The target is an arginine repressor from Bacillota, a protein that regulates the genes of arginine metabolism. The sequence used may represent only part of it.

Target sequence: MMYTKKRRLEKILELIEKQNIQTQDELVTYLNEAGYNVTQATVSRDIKNLRLVKVALDNNVFVYARSEQTNQKNFDEKLREVFSSSVISINPAGNIIVVKTISGAAQAAASAIDKAGFREIVGSIAGDDTIMIVTKTEKHSEYVCSKLSEMRS

The site had two adjoining parts. One was a largely helical stretch from target N71 to V87, where hydrophobic F75, L79 and V82 lay among charged K78 and E81. The other comprised the target's I102–G104 loop, the helix following it and nearby D128.

Starting minibinder, 69 residues: SYPFIYRFIDRVNKVLKSGDVSKEEIKRMIRVLRPLARIIEEDEDKDEESNKLLKAMYRLIYKLERALQ

The two are predicted to dock like this:
């Protein structure tokens, strides 16, 4: 049976969502029962890699859970993928940037731009396949355009 | 809720019905749908509306993959 680090990490995330796992030994037990053949040292490294934390479930019960930082990082990566997959072209027009997307994807791509948090952007609107972004100056437009082009790749 | 996802789904359905869509465009639509579905799937505050949307998105991906052959 194929056994990879990725599949093991995915199983850990599944287990902590479905079980109230309080100790590393419990996690080792569940993983070995699932066929992963792991040691406590491996699980300890996996916990650190996944940035798992213990949270209070009730009274004096603490269970492993995902941290907010891990969830935010995965969210940003997926939004960037949406942007890179949907955007056809990015062109400056003075202090305006016109972003063309595949049909129906402009608002999804605009969500990625909003998350990027450009201070240089005064505002933007998104239609069906076009995003219009307004900057204060042409230099700001050139800067934002270059950064959006980097997000595309 | 996710109004921009519903808008994109509606557009993809209309493009499929027209039948005049390139294989490259279909591939792009799948590449956009998959990460959007993952965002919803991994949302800790997912509700019944989100689960219905997720099912609709996976059904749409299936239709698009069939259109590629």
């Amino acid at each position: 049976m194929m056994y990879t680090k990725k599949r093991r990490l995915e199983k850990i995330l599944e287990l902590i969502e479905k079980q109230n796992i309080q100790t590393q030994d419990e996690l080792v037990t569940y993983l070995n029962e699932a066929g992963y053949n792991v040691t406590q040292a491996t699980v300890s490294r996996d916990i650190k890699n996944l940035r798992l934390v213990k949270v209070a479930l009730d009274n004096n019960v603490f269970v492993y859970a995902r941290s907010e930082q891990t969830n935010q990082k995965n969210f940003d990566e997926k939004l960037r993928e949406v942007f890179s997959s949907s955007v056809i072209s990015i062109n400056p027009a003075g202090n305006i940037i016109v972003v063309k997307t595949i049909s129906g994807a402009a608002q999804a791509a605009a969500s990625a731009i909003d998350k990027a948090g450009f201070r240089e952007i005064v505002g933007s609107i998104a239609g069906d396949d076009t995003i219009m972004i307004v900057t204060k100056t042409e230099k700001h437009s050139e800067y934002v355009c270059s950064k959006l082009s980097e997000m595309r790749s | 809720s996710y109004p921009f996802i519903y808008r994109f789904i509606d557009r993809v359905n209309k493009v499929l019905k027209s039948g005049d869509v390139s294989k490259e465009e279909i591939k792009r639509m799948i590449r956009v749908l998959r990460p959007l579905a993952r965002i919803i799937e991994e949302d800790e505050d997912k509700d019944e509306e989100s689960n219905k949307l997720l099912k609709a998105m996976y059904r749409l991906i299936y239709k698009l993959e069939r259109a590629l052959q």

The binder's helix 2 ran along the helical stretch, while its helix 1 met the second patch. All structures and binding outcomes here came from computation, with no experimental measurement. Each design was made by mutating the best binder so far, called the template, and was compared with it.

## Design 1: P35A+L36M+Y58R

In binder helix 2, P35 lay against target K78, E81 and V82, and L36 against V82. Y58, in helix 3, had no consistent target contact. Together the mutations were predicted to improve binding greatly, and this design became the template. A35 kept contact with E81 and V82, M36 still met V82, and R58 remained unengaged. Replacing proline probably steadied the helix by restoring a backbone hydrogen bond, though that mutation was not tested alone.

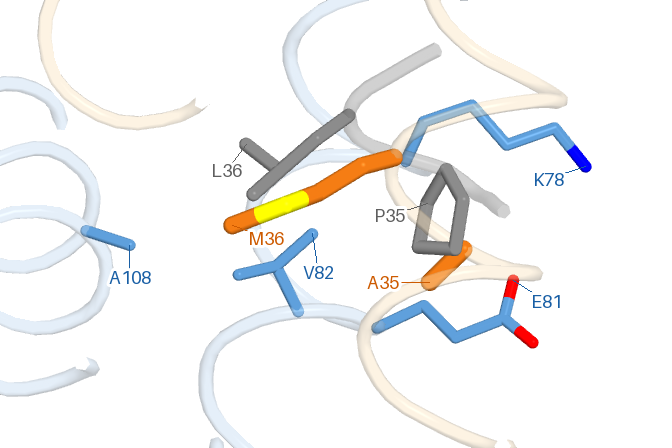
P35A+L36M near target K78, E81 and V82, with old side chains in gray, new ones in orange and target residues in blue. These views use one predicted model apiece and draw its polar contacts as dashes; the text counts only contacts that most of the models share.

## Design 2: R11H+R31L+A35M

Binder R11, in helix 1, rested on target S103 and G104, hydrogen-bonded to S103 and formed a salt bridge with D128. In helix 2, R31 grazed target S85, and A35 met E81 and V82. The combination was predicted to impair binding severely. H11 still bonded to S103 but lost the salt bridge, L31 settled against S85, and M35 kept alanine's partners. Histidine is shorter than arginine and usually neutral, so the missing charge pair was a plausible cause.

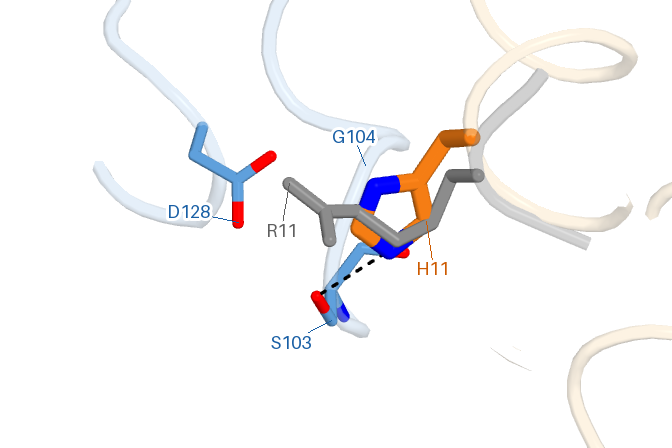
R11H beside target S103, G104 and D128.

## Design 3: R38K+I39V

Further along helix 2, R38 formed a salt bridge with target E81, and I39 sat against F75, K78 and L79. These conservative mutations were predicted to impair binding. K38 kept the salt bridge, V39 kept isoleucine's partners, and both K38 and binder E42 leaned on K78. However, binder M36 lost its packing with target V82. The smaller valine may have filled the hydrophobic patch less well and let the helix shift.

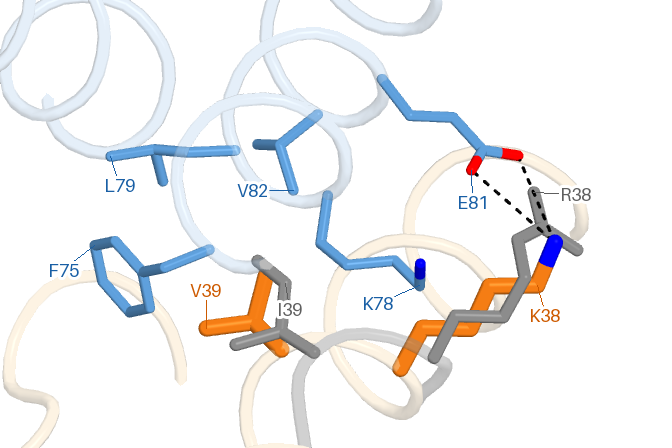
R38K+I39V with target F75, K78, L79, E81 and V82.

## Design 4: E25L+R28I

E25 and R28 of helix 2 both touched target I102 and hydrogen-bonded to the target backbone, E25 at S103 and R28 at S85 and V87. Making both hydrophobic was predicted to impair binding greatly, and no reliable bound arrangement emerged. Neither new side chain can form hydrogen bonds, which suggested that these polar links helped position the helix.

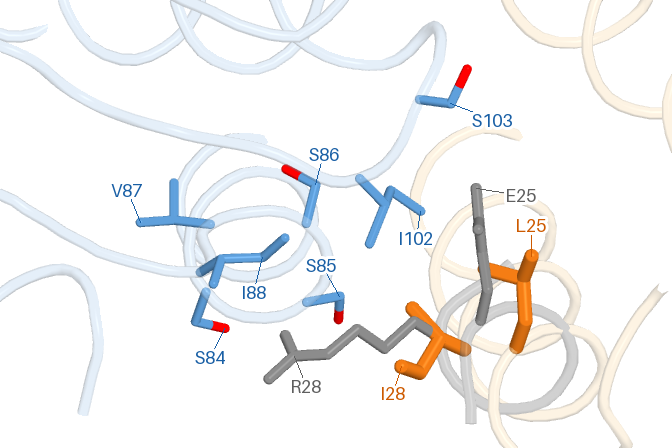
E25L+R28I near target S85, V87, I102 and S103.

## Design 5: R11S+M29Y+M36L

Binder R11 engaged target S103, G104 and D128. In helix 2, M29 brushed target I102 and S103, and M36 met V82. This set was predicted to impair binding. Y29 gained packing with I102 and a bond to the S103 backbone, and L36 retained V82. But S11 hardly reached arginine's former partners, and binder F8 lost its hold on I102. The losses in helix 1 probably outweighed anything tyrosine added.

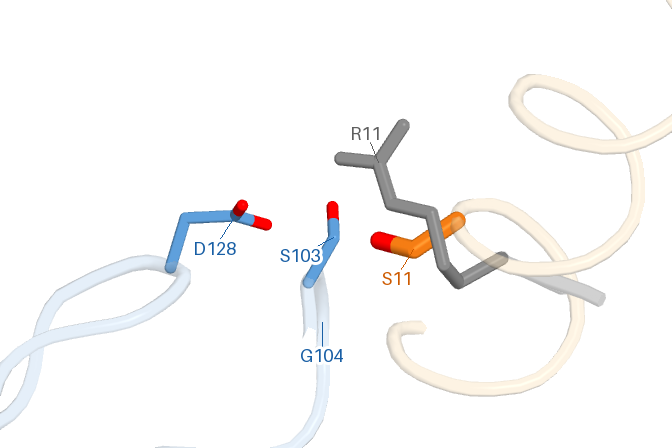
R11S beside target S103, G104 and D128.

## Design 6: E25N+A35G+M36Y

In the template, E25 contacted target I102 and S103, A35 contacted E81 and V82, and M36 also lay on V82. The mutations were predicted to impair binding sharply, leaving the binder's placement uncertain. Glycine may have loosened helix 2, or tyrosine may have crowded V82, but there were no dependable contacts to judge by.

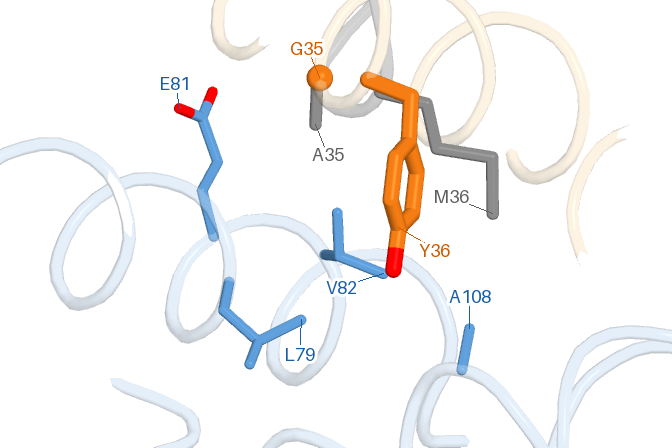
A35G+M36Y laid onto the template's pose, near target L79, E81, V82 and A108.

## Design 7: F4Q+F8M

On helix 1, F4 covered target L79, Q107, A108 and S111, while F8 covered I102, G104 and A105. Replacing both rings was predicted to impair binding greatly, and the complex could not be modelled with confidence. Small residues such as glycine and alanine leave a shallow surface that suits a flat ring, and flexible side chains probably covered it less well.

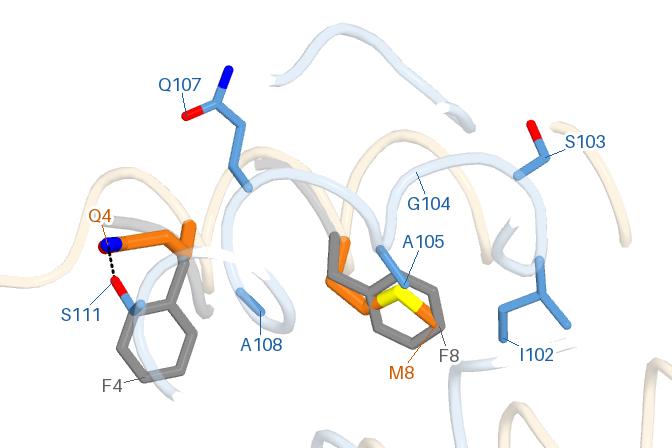
F4Q+F8M with target I102, G104, A105, Q107, A108 and S111.

## Design 8: R7K+F8L

R7, also in helix 1, lay along target Q107, next to F8 on the I102–A105 surface. Although the mutations preserved charge and hydrophobicity, they were predicted to impair binding severely. No trustworthy pose resulted. Loss of F8 was common to this design and the previous one, hinting that its ring mattered, though another mutation accompanied it each time.

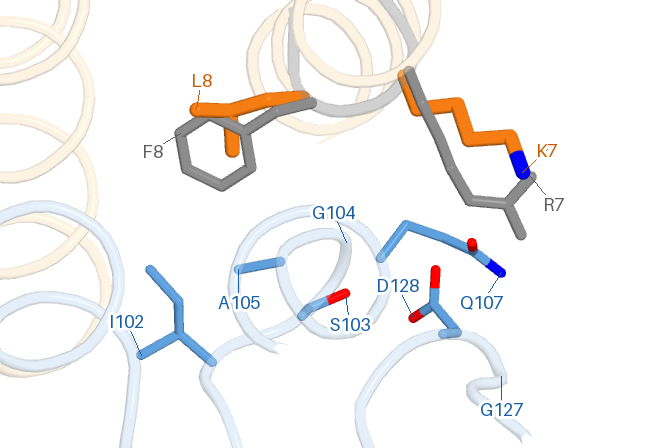
R7K+F8L laid onto the template's pose, near target I102, G104, A105 and Q107.

## Design 9: E25A+A35Y

Binder E25 reached target I102 and the S103 backbone, and A35 faced E81 and V82. The pair was predicted to impair binding greatly, with no well-defined complex. Tyrosine may have been too large for the space alanine occupied, although losing the E25 contacts could also explain the result.

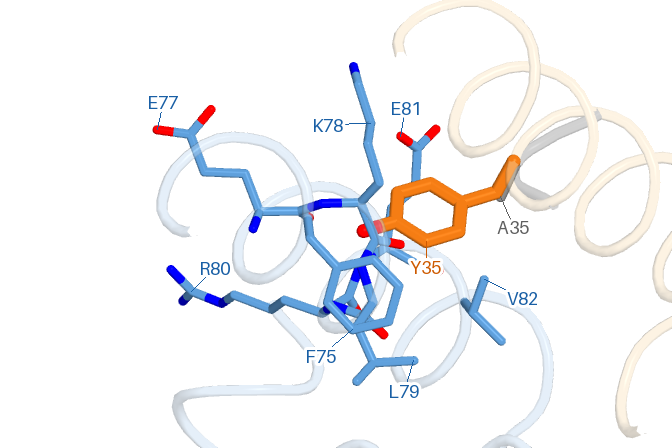
A35Y laid onto the template's pose, beside target K78, E81 and V82.

## Design 10: Y2Q+E42I+E44D

Binder loop residues Y2 and E44 lightly touched target F75 and N71, respectively, while E42, late in helix 2, formed a salt bridge with K78. Predicted binding was essentially unchanged, and the template was kept. Q2 rested on F75, I42 met target N74 and F75, and D44 had no lasting contact. Either the new packing offset the lost salt bridge, or that bridge contributed little.

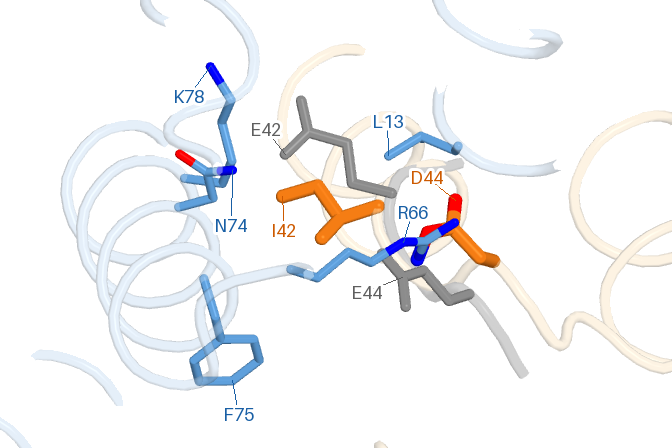
E42I+E44D near target N74, F75 and K78, with the template laid onto the new pose.

## Design 11: R31K+E42S

Binder R31 skimmed target S85, and E42 paired with K78. These mutations were predicted to leave binding about the same and were not carried forward. K31 still skimmed S85, while S42 only grazed K78. With no new packing to compensate, the salt bridge from position 42 appeared dispensable.

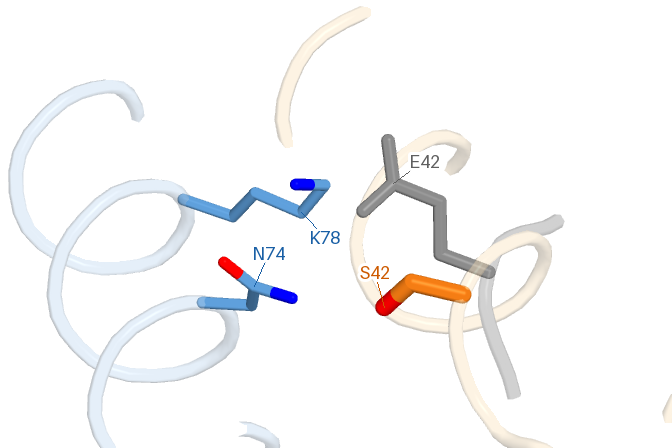
E42S beside target N74 and K78.

## Design 12: A35F+E44R

Binder A35 sat against target E81 and V82, and E44 made glancing contact with N71. Mutating them was predicted to impair binding greatly, and the binder could not be placed reliably. R44 may have contributed, but as with methionine and tyrosine at position 35, the result suggested little room between the helices.

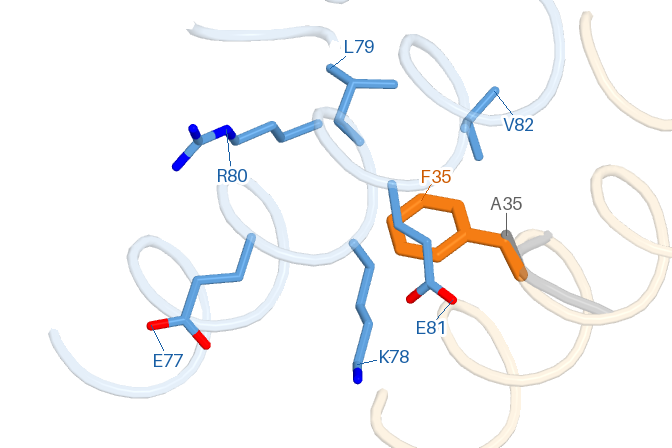
A35F laid onto the template's pose, beside target K78, E81 and V82.

## Design 13: R11N+I39W+E44N

Binder R11 linked target S103, G104 and D128, I39 occupied the patch at F75, K78 and L79, and E44 brushed N71. The combination was predicted to impair binding severely. N11 bonded to S103 but lost the D128 salt bridge. W39 and N44 kept their predecessors' partners, while binder E42 lost its bridge to K78. As in design 2, bonding to S103 apparently could not replace arginine's charge, though tryptophan's bulk may also have hurt.

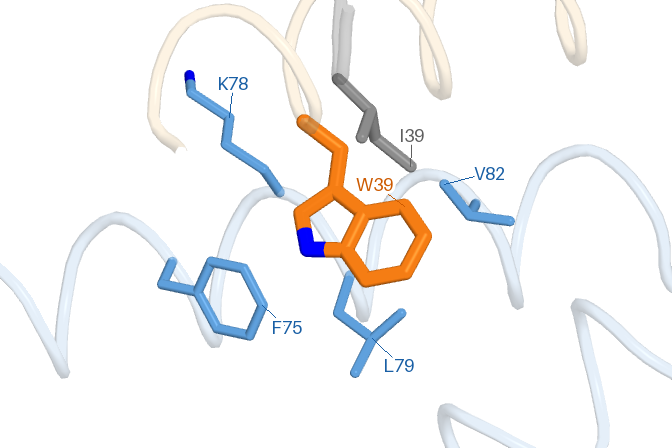
I39W with target F75, K78, L79 and V82.

## Design 14: I39L+E42T

Binder I39 touched target F75, K78 and L79, and E42 paired with K78. The mutations were predicted to improve binding, making this the new template. L39 kept isoleucine's contacts and extended to target V82, while T42 leaned on K78 without a salt bridge. Leucine branches farther from the backbone and favors helices, so it probably fitted the patch better, though threonine's share could not be separated.

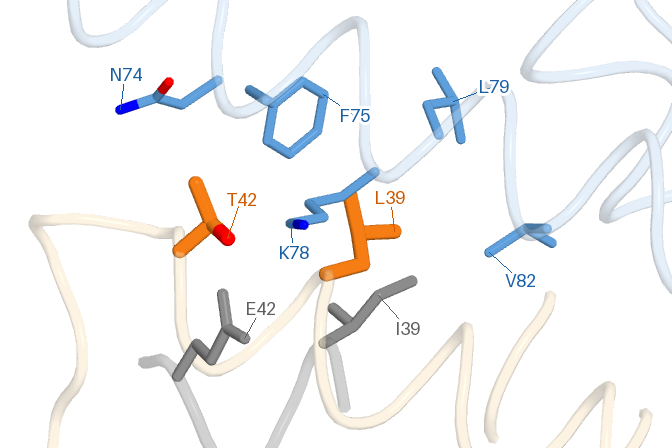
I39L+E42T with target N74, F75, K78, L79 and V82.

## Design 15: V32W+L39F+T42I

V32, in helix 2, nestled among target S85, S86 and I102. Binder L39 filled the patch between target F75 and V82, and T42 met K78. Enlarging all three was predicted to impair binding greatly and gave no convincing pose. Isoleucine at 42 had been tolerated in design 10, so crowding by one or both aromatic rings seemed the likelier cause.

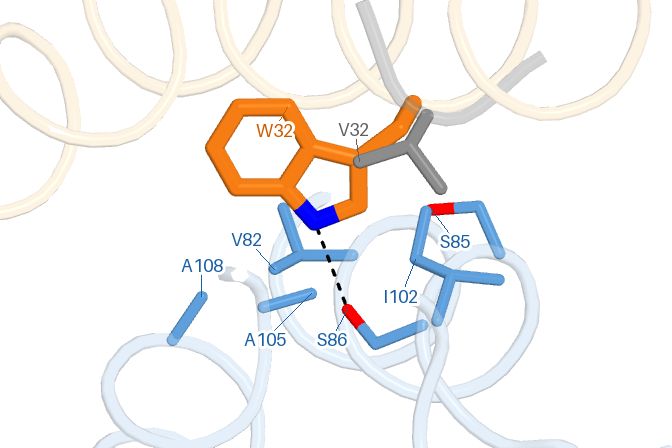
V32W near target V82, S85, S86 and I102.

## Design 16: R28V+R38K+T42F

Binder R28 bonded to the backbone of target V87 and lay on I102, R38 paired with E81, and T42 touched K78. This set was predicted to impair binding sharply. V28 retained only I102, K38 met K78 without the E81 bridge, and F42 contacted target N74 and K78. Binder L39 also lost target V82. Design 4 had removed R28 and design 3 had included R38K, so either mutation could have contributed.

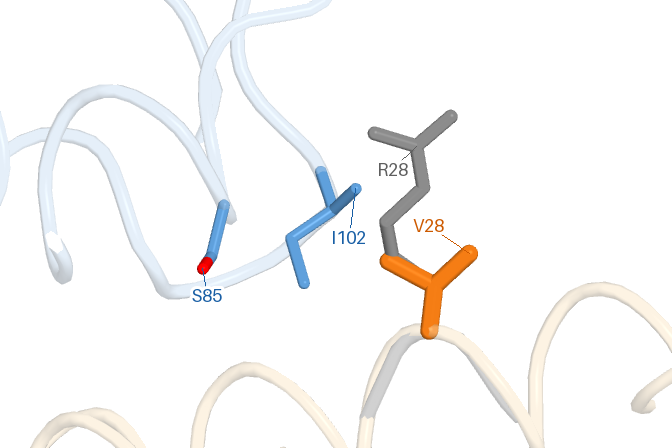
R28V near target S85 and I102, with the template laid onto the new pose.

## Design 17: T42S+E44P

Binder T42 rested on target K78, and E44, in the following loop, on N71. The pair was predicted to improve binding and was adopted into the template. S42 and P44 kept the same partners, so the contacts did not explain the gain. Proline may have stiffened the loop in a favorable shape.

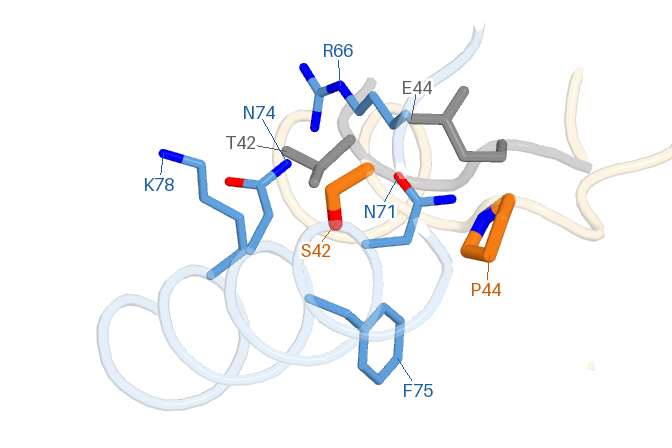
T42S+E44P near target N71, N74, F75 and K78.

## Design 18: L39D+S42G

Binder L39 lay against target F75, K78, L79 and V82, and S42 against K78. Their replacement was predicted to impair binding greatly. D39 only grazed K78, and G42 made no persistent contact. Binder V32, M36 and D43 also lost their packing with target I102, V82 and F75, respectively. Burying a charge in the hydrophobic patch was probably costly, and glycine may have frayed the helix end.

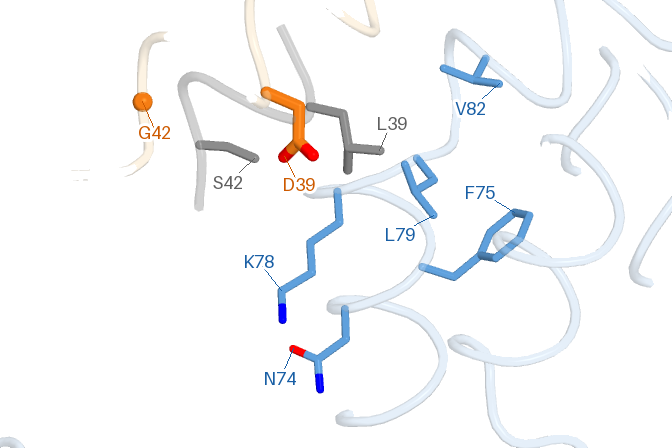
L39D+S42G with target F75, K78, L79 and V82.

## The resulting binder

Design 17 was the best overall, carrying P35A+L36M+I39L+E42S+E44P+Y58R. These mutations were predicted to improve binding greatly over the starting binder, and the interface was modelled with confidence.

Final sequence: SYPFIYRFIDRVNKVLKSGDVSKEEIKRMIRVLRAMARLIESDPDKDEESNKLLKAMRRLIYKLERALQ

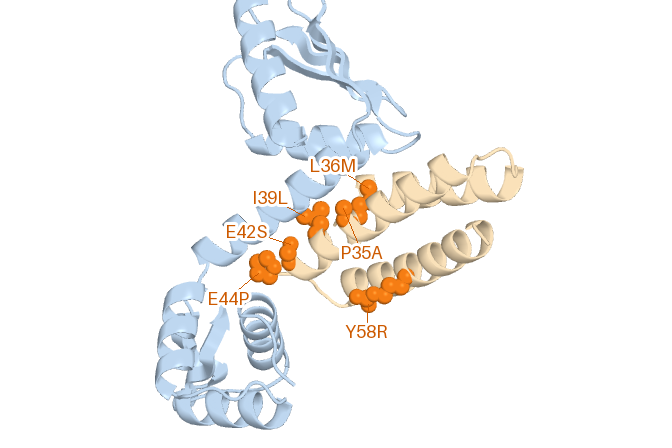
The whole final complex, with the target in pale blue, the binder in pale orange and side chains that differ from the start as orange spheres.

## What the predictions favored

Mutations always came in groups, so preferences at single positions remained inferences. On binder helix 1, the predictions favored aromatic F4 and F8 over the target surface from I102 to S111, and arginine at 11, long and charged enough to engage both target S103 and D128.

On helix 2, they favored R28 bonding to the target backbone, compact V32, small A35, hydrophobic M36 against target V82, and R38 paired with target E81. Position 39 did best with leucine, which spanned target F75, K78, L79 and V82. Position 42 tolerated several side chains and needed no charge, and the best design combined serine there with proline at 44.

The predictions argued against removing the helix 1 rings, shortening R11, or making position 28 hydrophobic. Every design that replaced binder E25 also fared poorly, although it was not among the final contacts. They likewise disfavored bulky side chains at 32 or 35, proline or glycine at 35, and a smaller, aromatic or acidic residue at 39.